Shaping a nanobody against an RloB domain

The surface this nanobody covers consists of two helical stretches and the start of a loop on an RloB domain-containing protein from Streptosporangiales. It mixes hydrophobic side chains with serines and positive charges.

The target sequence: MSGRRSRGSSDLGRRRHTKQEKPRILIVTEGLNTEPQYFKGLLHELRATGVEVYRLHVEGIGRDPVRVVKKALVISSEAPAGDEYEQVWCVVDVDDHETLQTALSAARRASINVAVSNPCFEVWLLWHFTDHRSHVNQVTLKRKLRDFGVHGKNLPADFPYAEYTSAMTRAEACGPSDDFQLPANPSSSVGRLTRMLTR

The starting nanobody: QVQLVESGGGLVQPRGSLRLSCAASGFTSSIDLISWYRQAPGKEREMVSTIILLLNRTNYSDSVKGRFTISRDNAKNTVYLHMNSLKPEDTAVYYCNAFTDYGDPWGQGTQVTVSS

A model of the two together, with the target as the first chain:
Amino acid sequence: MSGRRSRGSSDLGRRRHTKQEKPRILIVTEGLNTEPQYFKGLLHELRATGVEVYRLHVEGIGRDPVRVVKKALVISSEAPAGDEYEQVWCVVDVDDHETLQTALSAARRASINVAVSNPCFEVWLLWHFTDHRSHVNQVTLKRKLRDFGVHGKNLPADFPYAEYTSAMTRAEACGPSDDFQLPANPSSSVGRLTRMLTR
Amino acid sequence: QVQLVESGGGLVQPRGSLRLSCAASGFTSSIDLISWYRQAPGKEREMVSTIILLLNRTNYSDSVKGRFTISRDNAKNTVYLHMNSLKPEDTAVYYCNAFTDYGDPWGQGTQVTVSS
């Protein structure tokens, strides 16, 4: 059985012959602008240090976690035979409990990885600049980020992508990652994705 | 907007075989996943197998790998669970569940009993 799309095909041009291509990773994000910019910027930072392991496809959709998972399935189904995504990641914020739990259950069943940030992705961004461990809401996070020059929809050109290692440490200091239960505030498992991307 | 109806349950001897059907109706083009779950008396509902329709990929719990096979018939909007080498511990109500644009509906369940 396997994930083959009935593509046990011959040499008739259906399979790629010259394969030294880097594996592809799909990242689908709840946010439309900030998250895709972050991952693209991180990739450029990694390239500059000579550590490019993956080709990334990053897609922001501006929708709830359930629709993020569904979009990830659709994009995955469009991959050519022989050039499928090695891993699929969904990056989502805590929303209501029903929406998140439905998305996590579907992702698990479909072997899709999920990175969850509570309250939102901005806590992961903040940890590039400073530590923060107490309960926090989106309004406060955005105000704190503005103090570091991060505001609006676009990340600044000088965003400190290299501090993702500090962000991972600060995320871990808020507590270990759990199963796919509702995460504590604040928390983010984006560090699992960045660790995977930097191997 | 999607309805699921299970059928094919019954009483079967150990090491026997059974095929369950999950027939979908309504907005079936919105279905991305179909999963079989089971619930034995006094236990929590557990996932048995999933088919990811857009990818034509299948997943199985460790307890059923090698014995159960999930498949589909698109013309009939039906997903099957082929159960072989049945054991008494497979006795449960089997439910199908769908992940759709409109929610994740459940069927009403079909009883499978593996005797003695």

All structures and outcomes here are computed, with no experimental confirmation. Residues are numbered sequentially along each chain, without an antibody numbering scheme.

On the target's first stretch, Lys70 forms salt bridges with the binder's Asp32 and Asp101. Binder Leu54 rests against target Leu73 and Val74, and binder Leu55 against Ser76 and Ser77. The binder's Phe99 spans both stretches, touching Val66, Val69, Leu73 and Ala106.

On the second stretch, target Arg109 lies against the binder's Leu33 and Thr50 and hydrogen bonds with Ser35, Asn97 and, through its backbone, Asn59. Binder Ile52 covers target Ala110. Each design below changes the running best, initially this starting nanobody.

The first design puts glutamate in place of Thr50 and isoleucine in place of Thr58: a large predicted impairment. Thr50 lies against target Arg109, while Thr58 has no steady partner. An acid might seem a natural match for arginine, but the variant cannot be placed reliably, so crowding by the longer glutamate is only a guess.

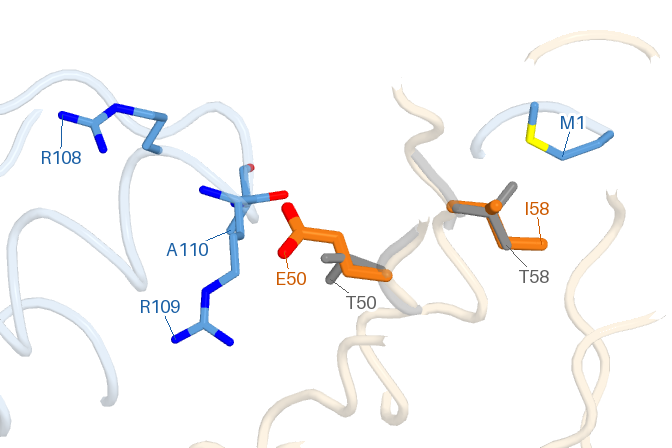
Glu50 and Ile58 are overlaid on the earlier pose near target Arg108, Arg109 and Ala110, with old side chains gray, new ones orange and target residues blue. These views use one predicted model apiece and draw its polar contacts as dashes; the text counts only contacts that most of the models share.

Phenylalanine in place of Ile52, with threonine in place of Asp104, is predicted to be very unfavorable. Beforehand, Ile52 covers target Ala110 and Asp104 grazes target Thr102. No dependable arrangement emerges afterward. Perhaps the ring is too bulky for a close approach to alanine, though neither change is tested alone.

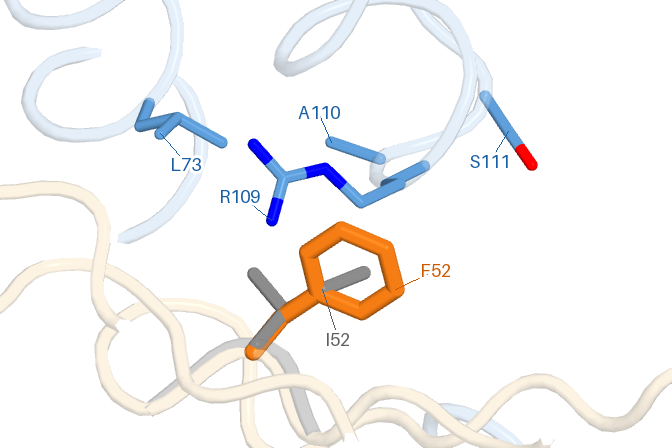
Phenylalanine in place of Ile52 is overlaid on the earlier pose beside target Leu73, Arg109 and Ala110.

For isoleucine in place of Leu53 and serine in place of Thr100, predicted binding is higher. Neither position touches the target consistently before or after, so their contacts do not explain the gain. Both changes carry forward into the new running best.

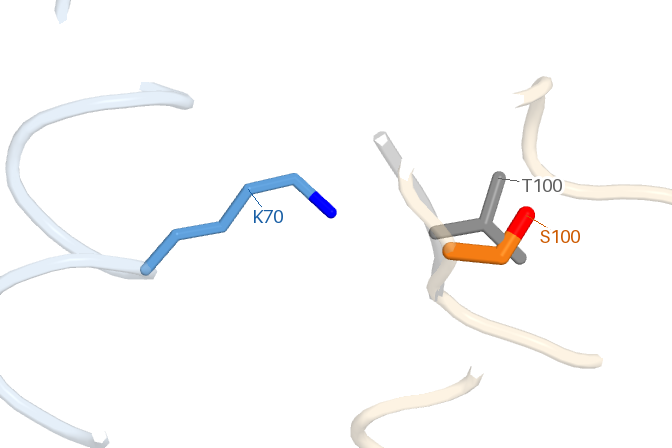
Serine in place of Thr100 appears with target Lys70.

With serine in place of Thr50 and tyrosine in place of Leu55, the binder is expected to hold the target far less firmly. The original residues meet target Arg109 and the Ser76 and Ser77 pair, respectively, and the variant's position is uncertain. Losing a methyl group at one site or adding a ring at the other could spoil the fit.

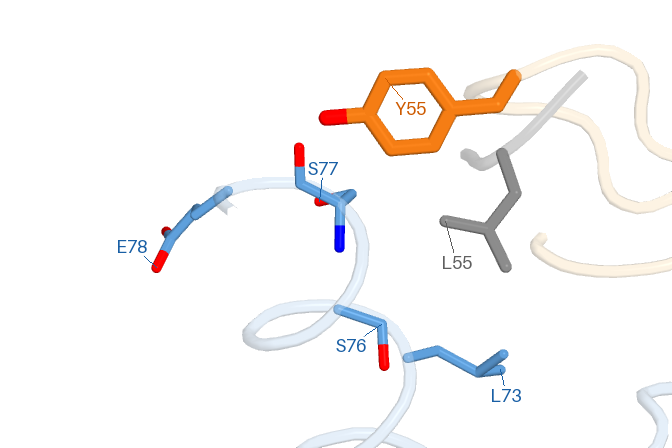
Tyrosine in place of Leu55 is overlaid on the earlier pose near target Leu73, Ser76 and Ser77.

With threonine in place of both Ser100 and Asp104, the modelled interface becomes weaker. Position 100 still lacks a steady partner, and position 104 still only brushes target Thr102. Elsewhere, binder Asn59 loses a hydrogen bond that the running best makes to target Ser111, suggesting an indirect effect.

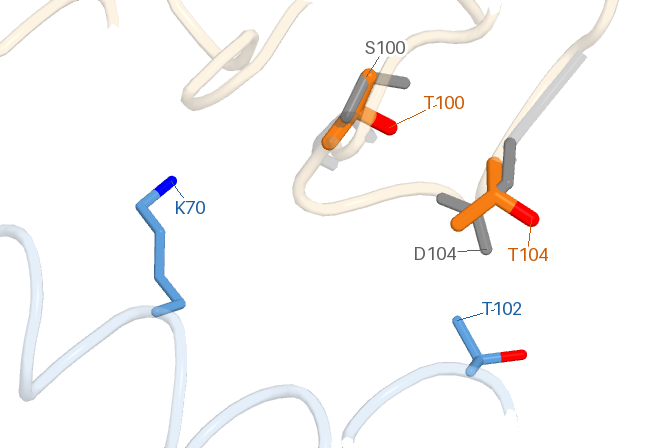
The new Thr100 and Thr104 appear with target Lys70 and Thr102.

As far as predicted binding goes, tyrosine in place of Asp32 with serine in place of Asp104 is highly beneficial. Position 32 trades its salt bridge for packing against target Lys70 and Leu73. Ser104 makes no lasting contact, and binder Phe99 leaves target Val69. A ring plausibly suits the hydrocarbon stem of lysine and the nearby leucine, although the serine may contribute too. Both changes join the running best.

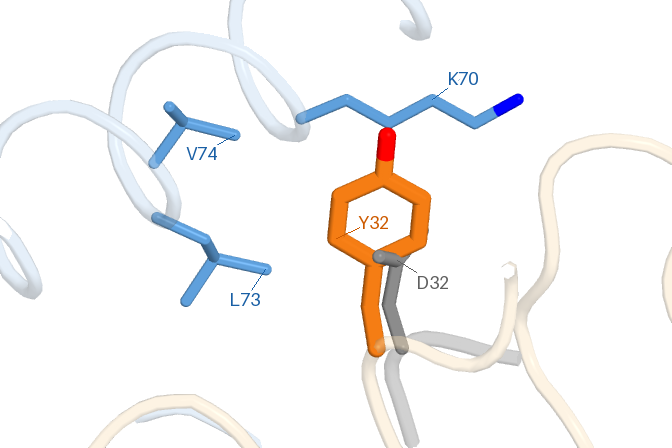
Tyrosine in place of Asp32 appears with target Lys70, Leu73 and Val74.

Next comes arginine in place of both Tyr32 and Phe99: a severe impairment in the prediction. Both rings lie against target Lys70, with Phe99 also reaching Val66 and Ala106. The variant has no trustworthy placement, but added positive charge is probably unwelcome among hydrophobic residues and a lysine.

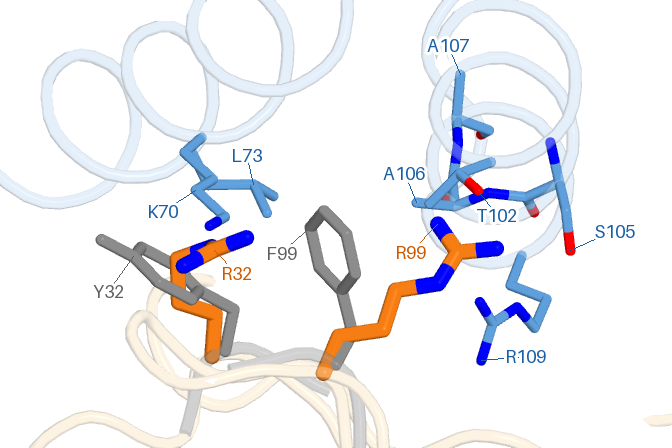
The new Arg32 and Arg99 are overlaid on the earlier pose near target Lys70, Leu73, Ala106 and Arg109.

Glutamine in place of Tyr32, with tyrosine in place of Phe99, is computed to be strongly unfavorable. One change removes the ring beside target Lys70 and Leu73, and the other adds a hydroxyl to the ring by Val66 and Ala106. Extra polarity may suit this patch poorly, though the new contacts are too uncertain to read.

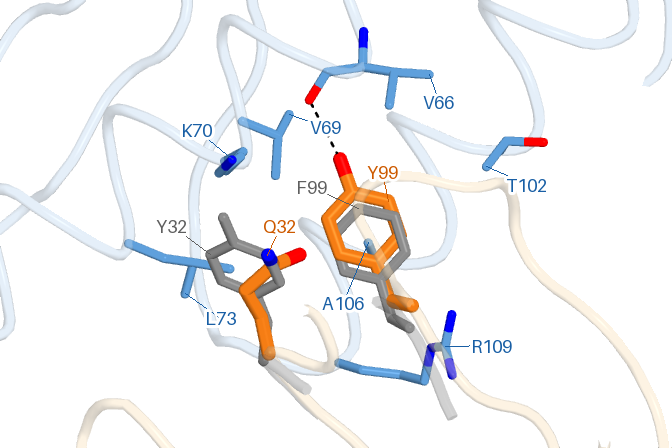
The new Gln32 and Tyr99 appear with target Val66, Lys70, Leu73 and Ala106.

For phenylalanine in place of Tyr32 and proline in place of Leu55, expected binding is much lower. Both positions keep their partners, yet the binder's Leu33, Met47 and Leu54 lose touch with target Ala106, Arg109 and Leu73, respectively. Proline may distort its loop, or the missing tyrosine hydroxyl may matter.

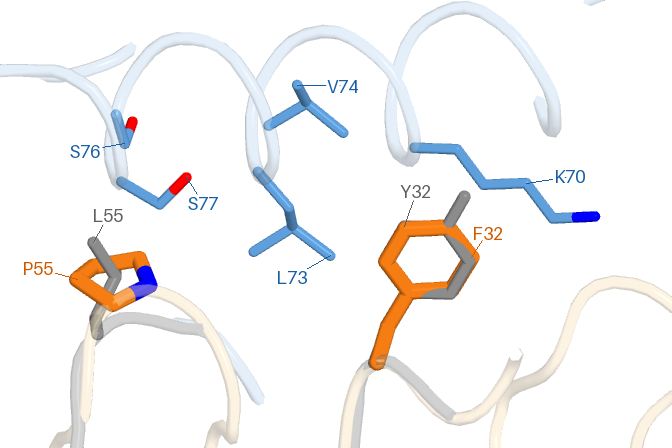
The new Phe32 and Pro55 appear with target Lys70, Leu73, Ser76 and Ser77.

With leucine in place of Tyr32 and valine in place of Ile52, the binder is predicted to grip less firmly. Leu32 still meets target Lys70 and Leu73, and Val52 still meets Ala110, but binder Asn59 loses its bond to target Ser111. The smaller side chains may fill the same sites less completely.

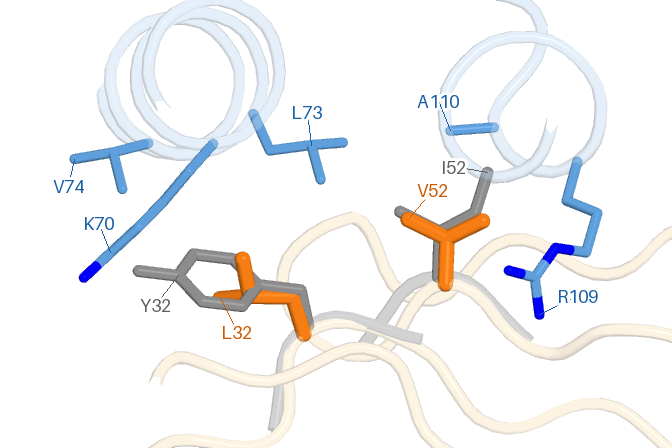
The new Leu32 and Val52 appear with target Lys70, Leu73 and Ala110.

Given phenylalanine in place of Leu54 and tyrosine in place of Ser100, the computed interface becomes much weaker. Position 54 shifts from target Leu73 and Val74 to Val74 and Ser77, a less hydrophobic footing. In the running best, Ser100 has a backbone hydrogen bond with target Lys70. Tyr100 merely skims that lysine, and binder Asp101 picks up such a bond, apparently without compensating.

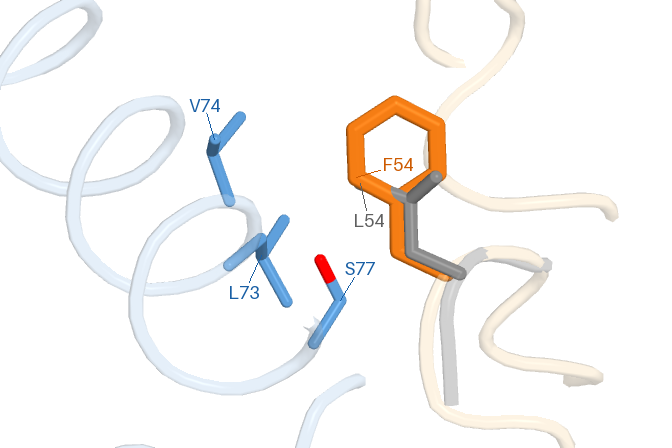
Phenylalanine in place of Leu54 appears with target Leu73, Val74 and Ser77.

In terms of expected binding, glycine in place of Ser35 with phenylalanine in place of Leu54 is very detrimental. Glycine lacks the hydroxyl that serine offers target Arg109, and the ring again replaces a leucine seated on target Leu73 and Val74. Either could be costly, and no reliable complex emerges to distinguish them.

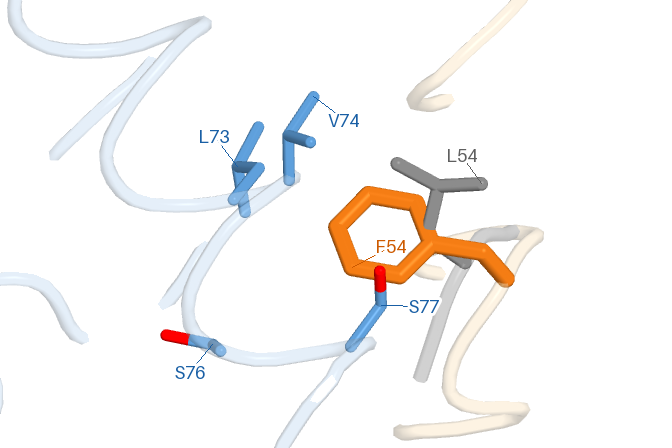
Phenylalanine in place of Leu54 is overlaid on the earlier pose near target Leu73, Val74 and Ser77.

Another design puts aspartate in place of Arg57 and leucine in place of Phe99: a major predicted impairment. Position 57 has no steady contact either way. Leu99 keeps target Lys70 and Ala106 but loses Val66, while binder Tyr32 slides from Leu73 to Val74. Binder Leu33 and Met47 also lose packing, despite a new backbone bond between Asn97 and target Arg109. Leucine may be too small to span both helices well.

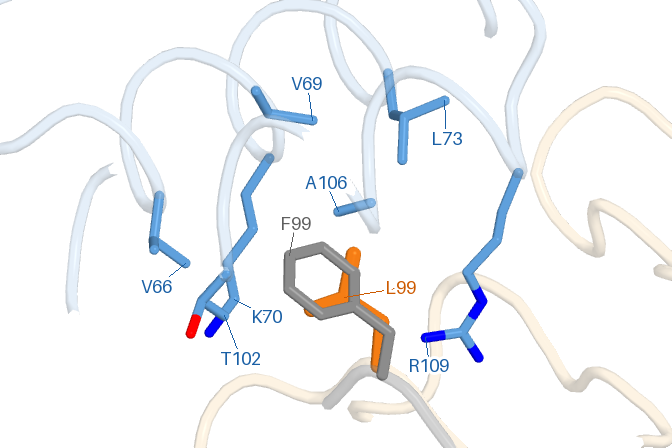
Leucine in place of Phe99 appears with target Val66, Lys70 and Ala106.

Phenylalanine in place of Tyr32, with valine in place of Leu55, is modelled as highly unfavorable. The ring keeps target Lys70 but leaves Leu73 for Val66 and Ala106, while Val55 trades target Ser76 for Leu73. Binder Met47 and Thr50 both part from target Arg109, suggesting that the whole nanobody shifts.

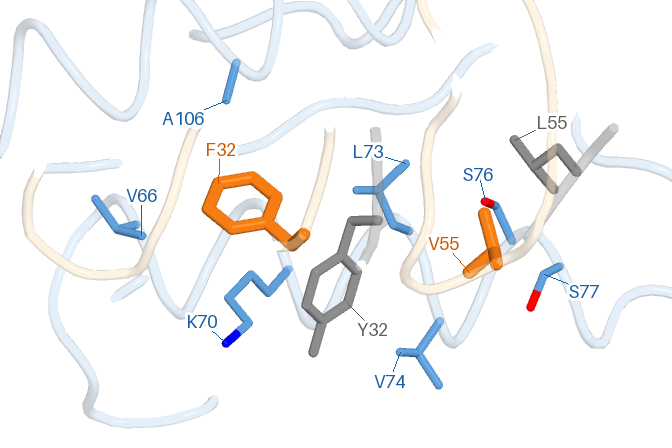
The new Phe32 and Val55 appear with target Val66, Lys70, Leu73, Ser77 and Ala106.

For aspartate in place of Thr50 and valine in place of Ile52, computed binding is far lower. They still touch target Arg109 and Ala110, respectively, but the acid forms no salt bridge. Binder Arg57 and Phe99 gain contacts while Leu33, Met47 and Asn59 lose some. Enclosing a charge without pairing it may be part of the cost.

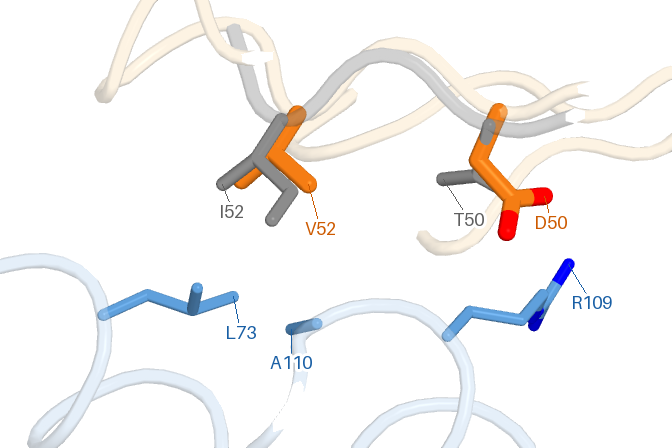
The new Asp50 and Val52 appear with target Leu73, Arg109 and Ala110.

With valine in place of Tyr32 and asparagine in place of Leu54, the predicted hold is much looser. Val32 keeps target Leu73 but loses Lys70, and Asn54 leaves Leu73 and Val74 to graze Ser77. Binder Phe99 gains packing, but Leu33 comes off target Ala106 and Arg109. Poorer coverage of the hydrophobic patch is a likely cause.

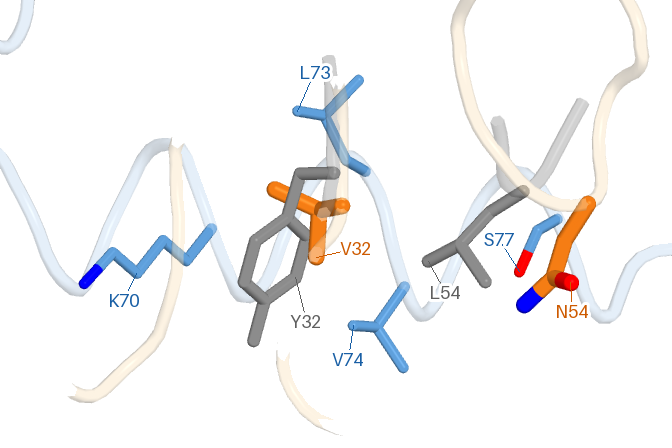
The new Val32 and Asn54 appear with target Lys70, Leu73, Val74 and Ser77.

With threonine in place of Tyr32 and valine in place of Ile52, the interface is expected to become far weaker. Val52 retains target Ala110, but Thr32 reaches only Lys70. Binder Asn59 and Ser100 lose their bonds to target Ser111 and Lys70, and new contacts from binder Leu55, Arg57 and Phe99 seem insufficient. The earlier leucine design also carries Val52 and suffers less, suggesting that position 32 benefits from hydrophobic bulk.

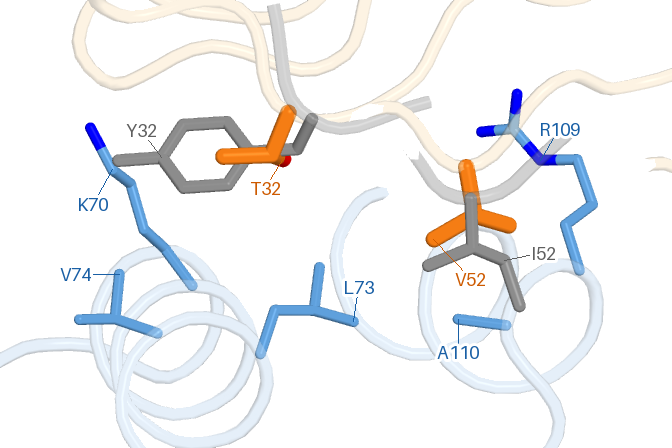
The new Thr32 and Val52 appear with target Lys70, Leu73 and Ala110.

The best design overall is the sixth, with tyrosine in place of Asp32, isoleucine in place of Leu53, and serine in place of both Thr100 and Asp104. It is predicted to bind far better than the start, and its interface is modelled with confidence.

Its sequence: QVQLVESGGGLVQPRGSLRLSCAASGFTSSIYLISWYRQAPGKEREMVSTIIILLNRTNYSDSVKGRFTISRDNAKNTVYLHMNSLKPEDTAVYYCNAFSDYGSPWGQGTQVTVSS

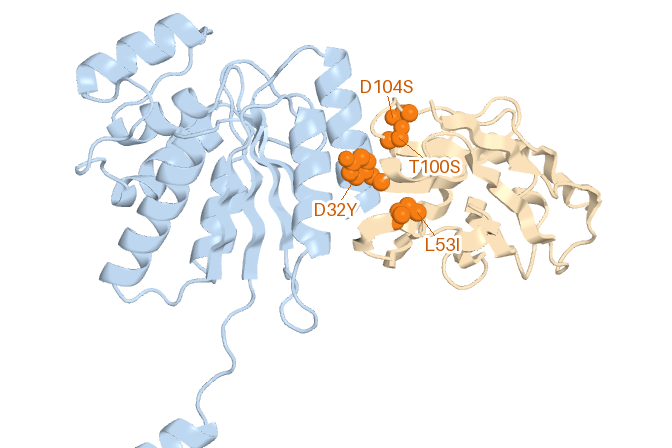
The final complex shows the target in pale blue and the binder in pale orange, with changed side chains as orange spheres.

On the target's first helical stretch, the predictions favor broad hydrophobic coverage: binder Tyr32 across Lys70 and Leu73, leucines at binder positions 54 and 55 along Leu73 to Ser77, and binder Phe99 linking Val66 and Lys70 to Ala106. Target Lys70 also keeps polar partners, through a salt bridge with Asp101 and a backbone hydrogen bond with Ser100.

Around target Arg109, they favor an uncharged cradle, with hydrogen bonds from binder Ser35, Tyr37, Asn59 and Asn97, packing from Leu33, Tyr37, Met47 and Thr50, and Ile52 over the neighboring Ala110.

Because the changes come in pairs, single-position preferences remain inferences. With that caution, the predictions argue against acids at binder position 50, rings at 52, 54 or 55, smaller side chains at 35, 52 or 55, a polar residue at 54, and giving up either Tyr32 or Phe99.